# Designing a minibinder for molybdopterin-guanine dinucleotide biosynthesis protein B

The target was bacterial molybdopterin-guanine dinucleotide biosynthesis protein B.

Target sequence: MLTVTPPLLGFCAYSGTGKTTLLTRLIPVLNRNGLKIGLVKHAHHQFDIDQPGKDSYELRKAGACEMMVASAKRWALVHESPEKKYDPSLEELLPHLSLSELSLVLVEGFKHEPLEKIELHRPSMGKPLLYPNDSSIIALATDLPPSEKMQLPILDLNDINEIADFIKQRYLKH

Starting binder: SDKEERLLFYSQVLQEVENMKKKRPKGQSSIIKIVLNDNDDDSAEFLQELFDLFDEDDYVVIQFEN

Here is the predicted structure of the unmutated complex.
């Protein structure tokens, strides 16, 4: 497992299960509970890649771009820089966050990285469960719990507060 | 009103992110870092729209300040 402070939590699911939708609903709930959240998102694997660098379409040396949007009560800073490395690791991306100021980092993507993950599962999609072959999966969030007893916590995929409470209990230890 | 200011702010952030992406060559990977000082209870729709702007060429790191 990656050893960093703060803790990292991944989310894994087959395409179409609702991973991004879950994150958009979860983040405000965690923030309302006073957690300082970081997010690392990687949209990868539109197709299988045997040669690093081919997906970059001839990497160009573009300069960094930065802008700020500010109002009386709020602001956003956006910084964009070219990524020279094909498929950077989670370890290479994390330093872009101010980790010492965060309570938790949520990770979307990076399915092969050694971090704790919640699996999202909808049995109606007909896909097999991931957790039997991935010991980093610590809980299953599903819309139809299996009838047999499972060796890991089962969460209701449609109950965002239950999922948030599980996360708080797991990572906000007394 | 605070609601009107918040919605205008969200619209501006979305527009600027979209403008930055439009200027990128297609297929070029980039790291997009966003630091956001706002965590209103109504932010889920904004976050969904923001995430929808990103694609498989983006490595996104977002930090929420409270």

All structures and binding effects described here were computed, not measured.

## The helices and the second strand

Round 1 made the binder swaps R6K and N39D, which were predicted to weaken binding sharply. R6, in the first helix, had rested against target R74, and loop residue N39 against target N31. The variant could not be placed reliably on the target, so neither the shorter basic side chain nor the added negative charge could be singled out.

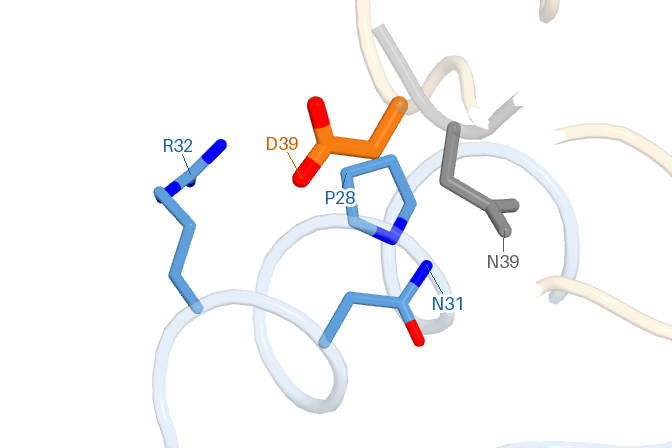
Binder swap N39D with target P28, N31 and R32, showing the old side chain in gray, the new one in orange and target residues in blue. In every panel, a dashed line is a polar contact in that particular model; a bond that most other predictions lack is treated as absent in the text.

Round 2 tried F51I in the second helix, and predicted affinity decreased. The phenylalanine had covered target T20, T24 and L39. Isoleucine kept T20 and reached target K41 but gave up the other two, suggesting that a broad ring spans this patch better than a smaller, branched group.

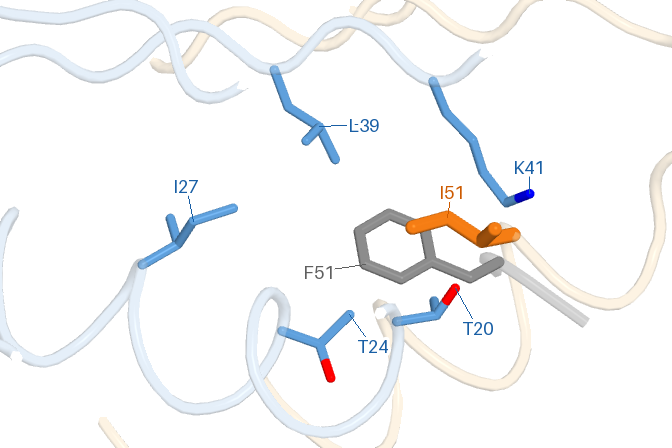
Binder swap F51I with target T20, T24, L39 and K41.

In round 3, I62V in the second strand brought a large predicted loss. I62 had held target L39 through both backbone hydrogen bonding and side-chain packing. Valine is only one carbon smaller, yet no dependable binding arrangement emerged, possibly because the position needs more nonpolar reach.

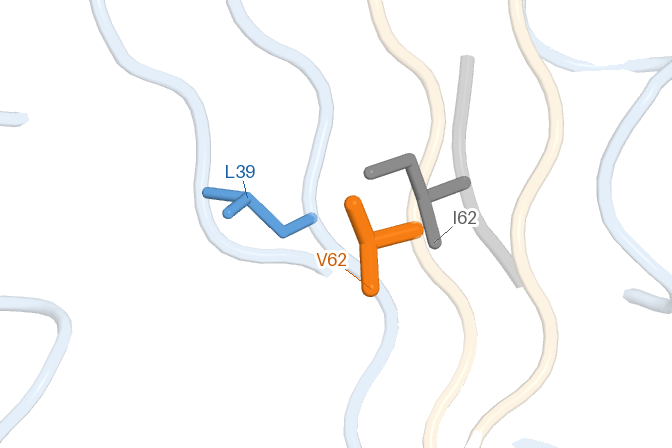
Binder swap I62V beside target L39.

Round 4 combined Q48I in the second helix with Y59F in the second strand and came out far behind in the prediction. Q48 had hydrogen-bonded to target T24, while Y59 had lain among target H42, E83, P88 and L93. Both swaps removed hydrogen-bonding groups, a plausible cost, but the new complex was too uncertain to show what had changed.

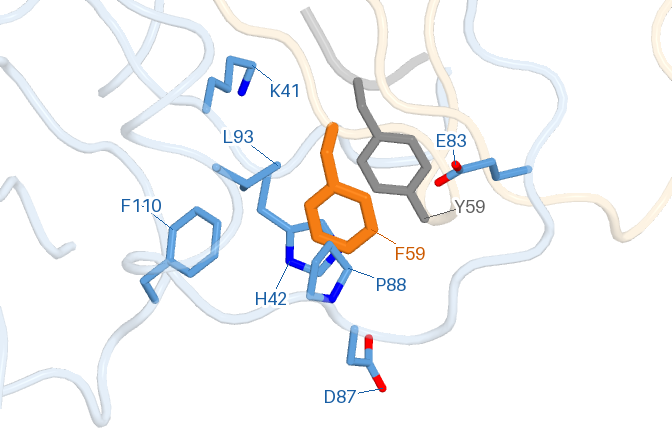
Binder swap Y59F among target H42, E83, D87, P88 and L93.

With R24H and I62Y in round 5, the modelled interface deteriorated. Binder loop position 24 traded a salt bridge with target E80 for a hydrogen bond and added contact with target P82. Y62 retained target L39 and reached K41, but the binder shifted and lost its backbone bonds to target S81 and E83. The bulky ring may have forced that movement, although the swaps were not separated.

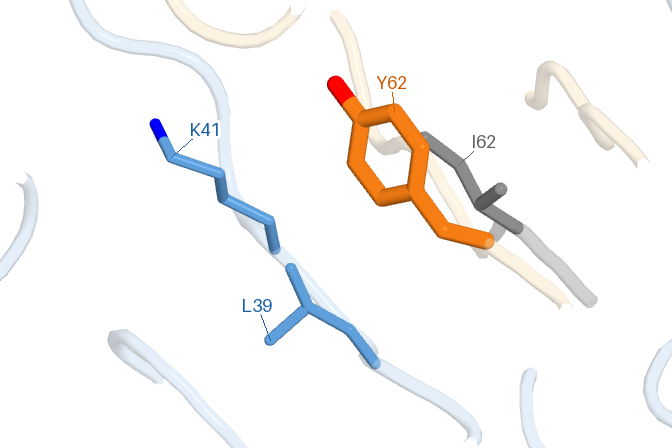
Binder swap I62Y with target L39 and K41.

Round 6 paired F51V with I62Q, and predicted affinity fell steeply. Both original side chains had touched target L39. Shrinking one and making the other polar probably deprived that leucine of nonpolar cover, though there was no trustworthy model of the complex to confirm it.

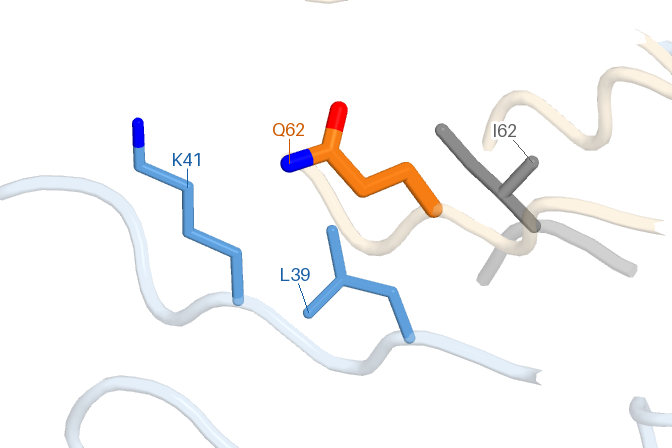
Binder swap I62Q with target L39 and K41.

Round 7 introduced L47V in the second helix and was predicted to weaken binding greatly. L47 had fitted against T24, I27 and P28 on a target helix. The variant's placement was unresolved, but valine's shorter reach and lower preference for helices were both plausible causes. The starting design remained the baseline.

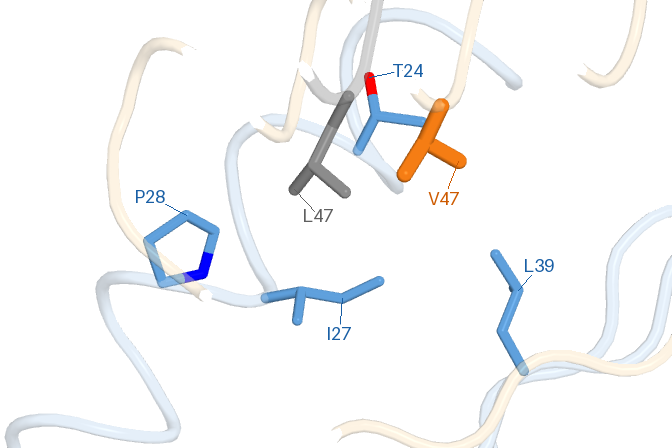
Binder swap L47V facing target T24, I27 and P28.

## The loops and the paired strands

Round 8 made two loop swaps, S29T and D57N, for a predicted gain. Like the serine, T29 lay against target E83 and bonded to its backbone, while position 57 had no persistent target contact in either form. Nearby, binder Q28 picked up target P82. These small changes did not clearly explain the result, and both swaps entered the baseline.

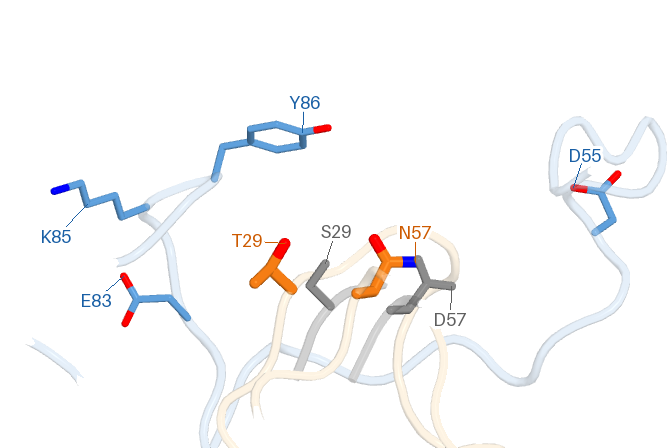
Binder swaps S29T and D57N with target D55, E83, K85 and Y86.

In round 9, D40S and I62M were predicted to strengthen binding. Loop position 40 had no lasting target partner before or after. M62 preserved the backbone pairing and packing with target L39, while binder Q63 gained target L97 and binder L36 lost target A76. A long, flexible, nonpolar side chain may suit this site better than valine, tyrosine or glutamine, but removing the charge at position 40 could also have contributed. Both swaps were carried forward.

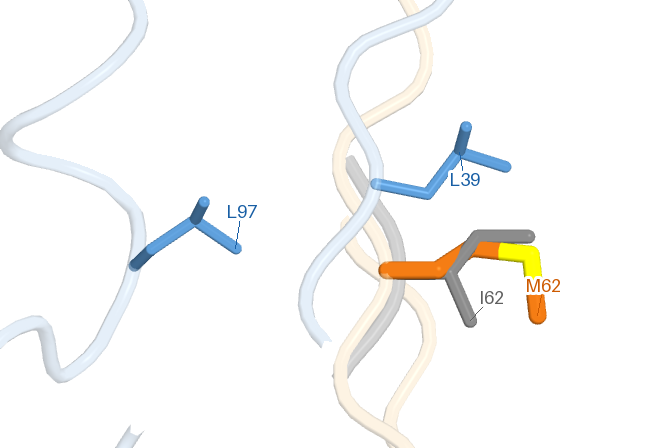
Binder swap I62M with target L39 and L97.

Round 10 tested I31H in the first strand together with Y59Q, and predicted affinity decreased. H31 kept the backbone bond to target S81 and contact with H96, but let go of target E83 and L93. In the baseline, Y59 had touched target H42, P88, L93 and F110 and hydrogen-bonded to D87, whereas glutamine retained only P88. Both positions thus withdrew from target L93, making lost packing a likely cause.

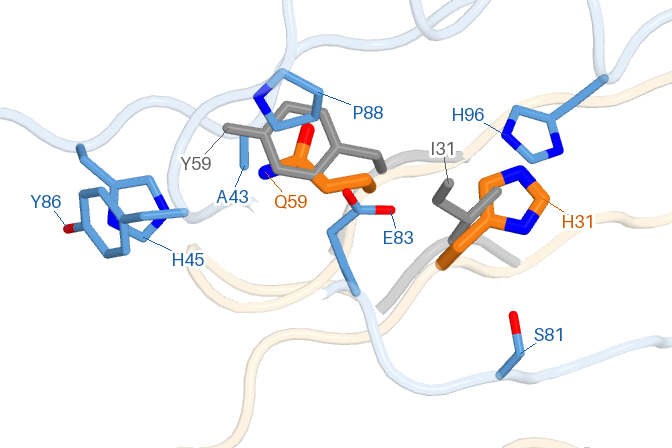
Binder swaps I31H and Y59Q with target S81, E83, P88 and H96.

Round 11 placed I32W in the first strand, and the modelled interface improved. Isoleucine had contacted only target E80, while tryptophan stretched across both V78 and E80. The wider coverage of this target strand apparently outweighed packing lost between the binder's helices and target V69, E80 and T24. W32 joined the baseline.

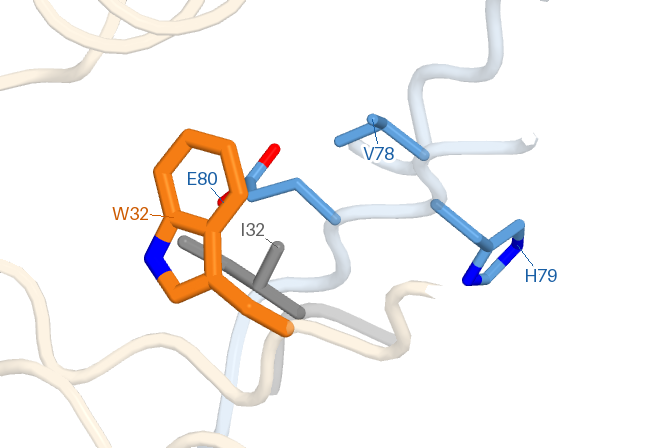
Binder swap I32W alongside target V78, H79 and E80.

Round 12 combined W32H with D58P in the second strand, producing a large predicted loss. H32 hydrogen-bonded to target E80 but no longer covered V78, and binder S30 lost its own bond to E80. P58 kept the backbone pairing with target A43, although nearby binder E56 lost its bond to target H42. The smaller ring, the rigid proline or both could have been responsible.

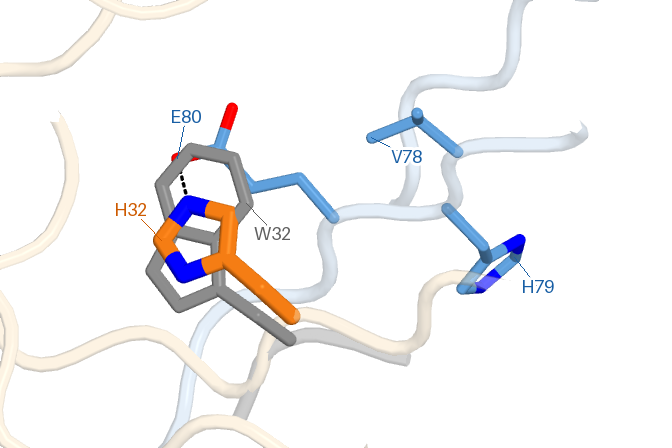
Binder swap W32H alongside target V78, H79 and E80.

In round 13, the loop swap Q28V and the second-strand swap V60M came out far behind in the prediction. Position 28 moved from target P82 to E80, and M60 added packing against target L39 while staying paired with K41. Meanwhile, binder V17 lost target V78, and binder M20 lost target C65 and M67. The new local contacts seemed to come at the expense of the first helix's fit.

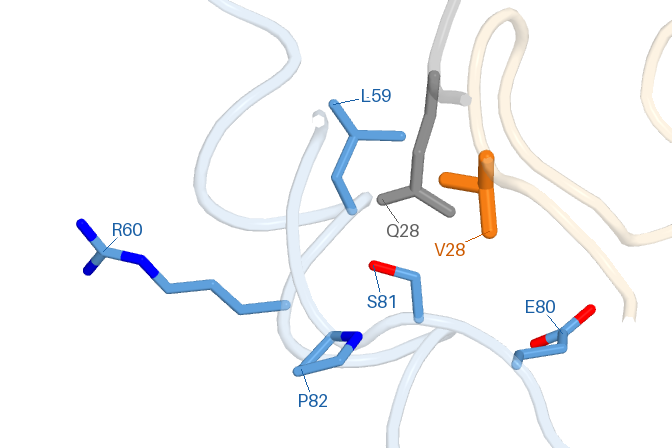
Binder swap Q28V with target R60, E80, S81 and P82.

## The first helix and its adjoining loop

Round 14 tried D2E, which left predicted binding about the same. At the start of the first helix, D2 had formed salt bridges with target K73 and R74. Glutamate kept the bridge to R74 and lay against K73, so either acid appeared to suit this basic patch. The baseline retained D2.

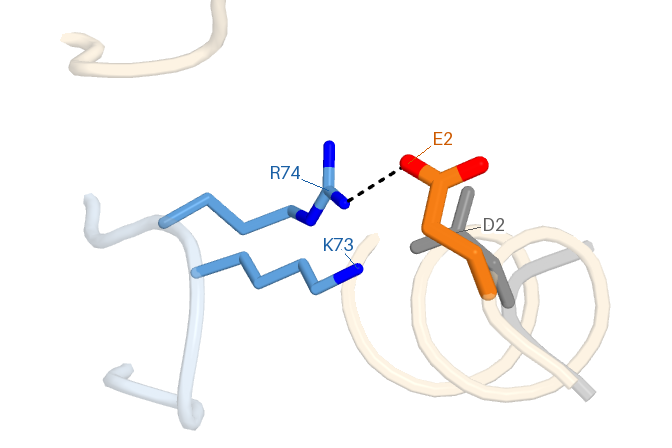
Binder swap D2E near target K73 and R74.

R24K, in round 15, made no appreciable difference to the prediction. By this stage R24 only grazed target E80, and lysine merely brushed target S56 and R60. There was probably little interaction to lose, and the swap was not kept.

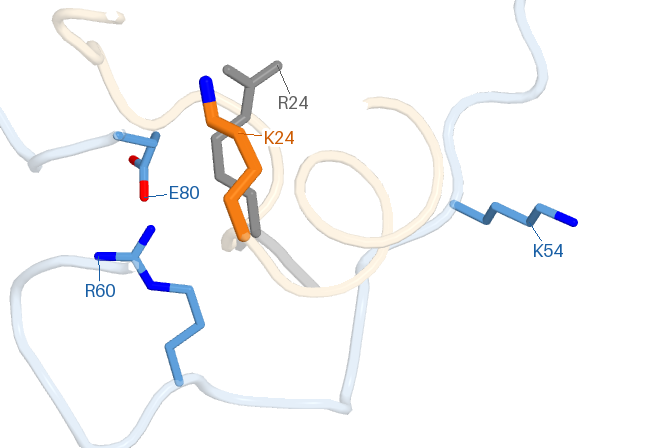
Binder swap R24K with target K54, R60 and E80.

## The second helix and the strand side chains

Round 16 joined F51S to the loop swap D55L, and the modelled interface deteriorated. Serine hydrogen-bonded to target K41 but surrendered the ring's packing against target T20, T24, L39 and K41. Position 55 stayed at the fringe, near target A43. As with the isoleucine and valine variants, reduced coverage at position 51 was a reasonable explanation, though D55L could have contributed.

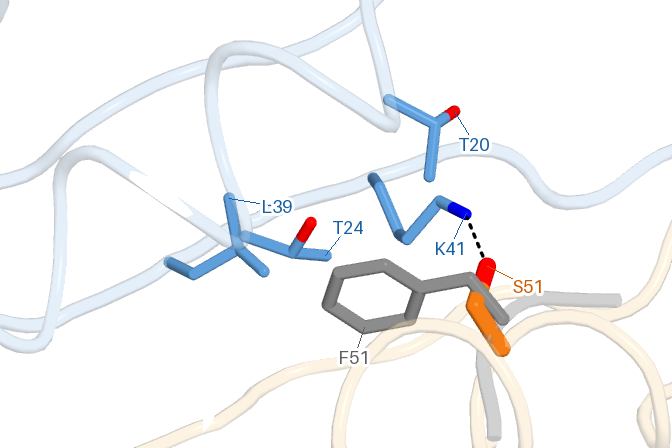
Binder swap F51S with target T20, T24, L39 and K41.

Round 17 tested V60Y, and predicted affinity decreased. Tyrosine maintained the backbone pairing with target K41 and added side-chain contact with K41 and A43, while binder V61 gained target H96. These contacts did not account for the loss, a reminder that touching more of the target need not improve a prediction.

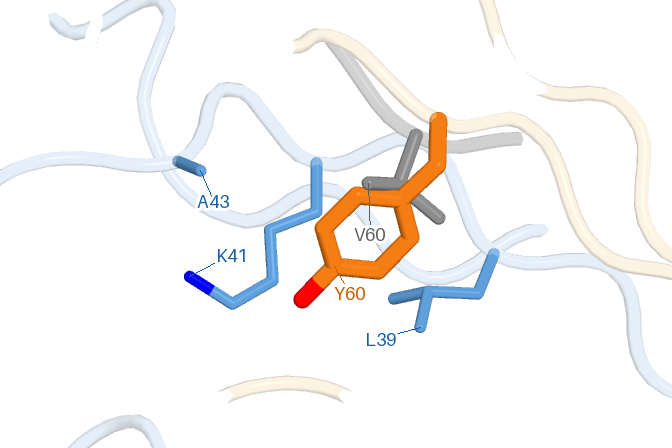
Binder swap V60Y with target L39, K41 and A43.

Round 18 made the first-strand swaps I31S and K33V and came out roughly level in the prediction. S31 exchanged packing against target L93 and H96 for hydrogen bonds to target S81 and E83. V33 rested against H96, where lysine had bonded to the backbone. Both positions kept their strand pairing, and the side-chain trades may have cancelled out. The baseline was unchanged.

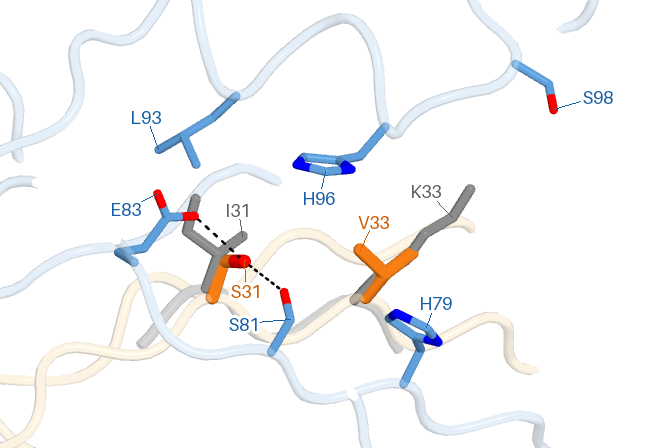
Binder swaps I31S and K33V with target H79, S81, E83, L93 and H96.

In round 19, P25D in a loop and V35W in the first strand were predicted to weaken binding severely. Position 25 went from skimming target R60 to touching K84. V35 had lain against target W75 and paired with the backbone of L77, whereas W35 paired with W75 and spread onto target K73 and R74. Binder E5 also lost its salt bridge to R74. The change of backbone partner suggested that the strand had slipped, perhaps to accommodate the large ring, although neither swap was tested alone.

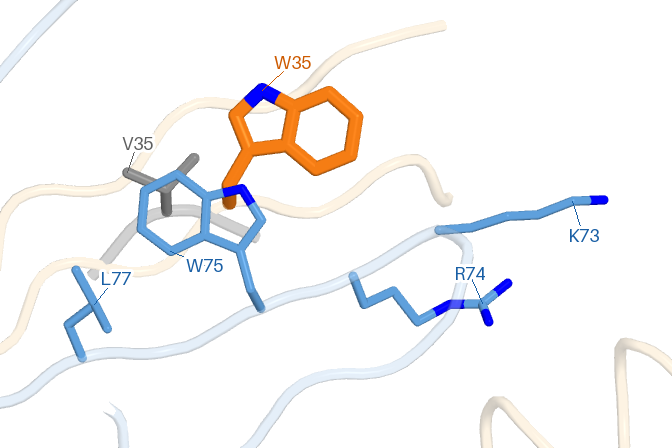
Binder swap V35W with target K73, R74, W75 and L77.

## The whole interface

The best design was the baseline set in round 11, carrying S29T, I32W, D40S, D57N and I62M. It came out far ahead of the starting binder in the prediction, and its interface was modelled with confidence.

Final binder: SDKEERLLFYSQVLQEVENMKKKRPKGQTSIWKIVLNDNSDDSAEFLQELFDLFDENDYVVMQFEN

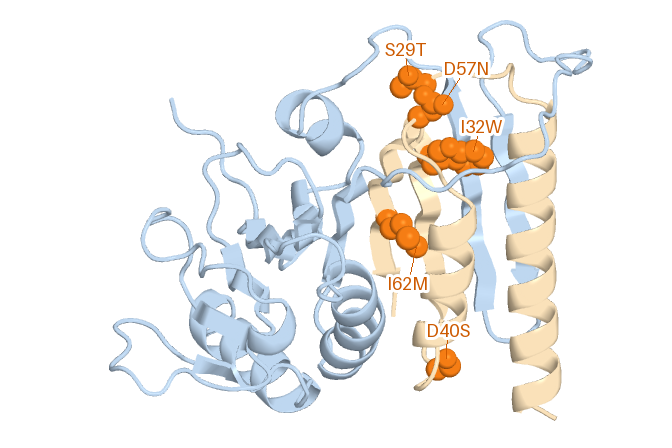
The final complex, with the target in pale blue, the binder in pale orange and side chains that differ from the start as orange spheres.

The predictions favored a binder that paired backbones with two target segments, its first strand and preceding loop following W75 to E83 and its second strand following I37 to A43. On these strands they favored tryptophan at binder position 32, covering target V78 and E80, and a sizeable aliphatic side chain at 62 against target L39. W32 was the only gain isolated by a single swap, since M62 arrived with S40. Tyrosine at binder position 59 offered both a ring and hydrogen bonding, although its replacements were tested only in pairs.

The second helix fared best with L47 and F51 covering the target surface around T24, I27 and L39. In the first helix, F9, V13, V17 and M20 supplied nonpolar packing but were never varied. Charge-preserving swaps were tolerated at binder positions 2 and 24, as was S31 combined with V33.

The predictions argued against smaller side chains at binder positions 47, 51 and 62, and against added bulk at 60 or, less certainly, 35. They favored extra size where it covered nonpolar target surface while leaving the strand pairing in place.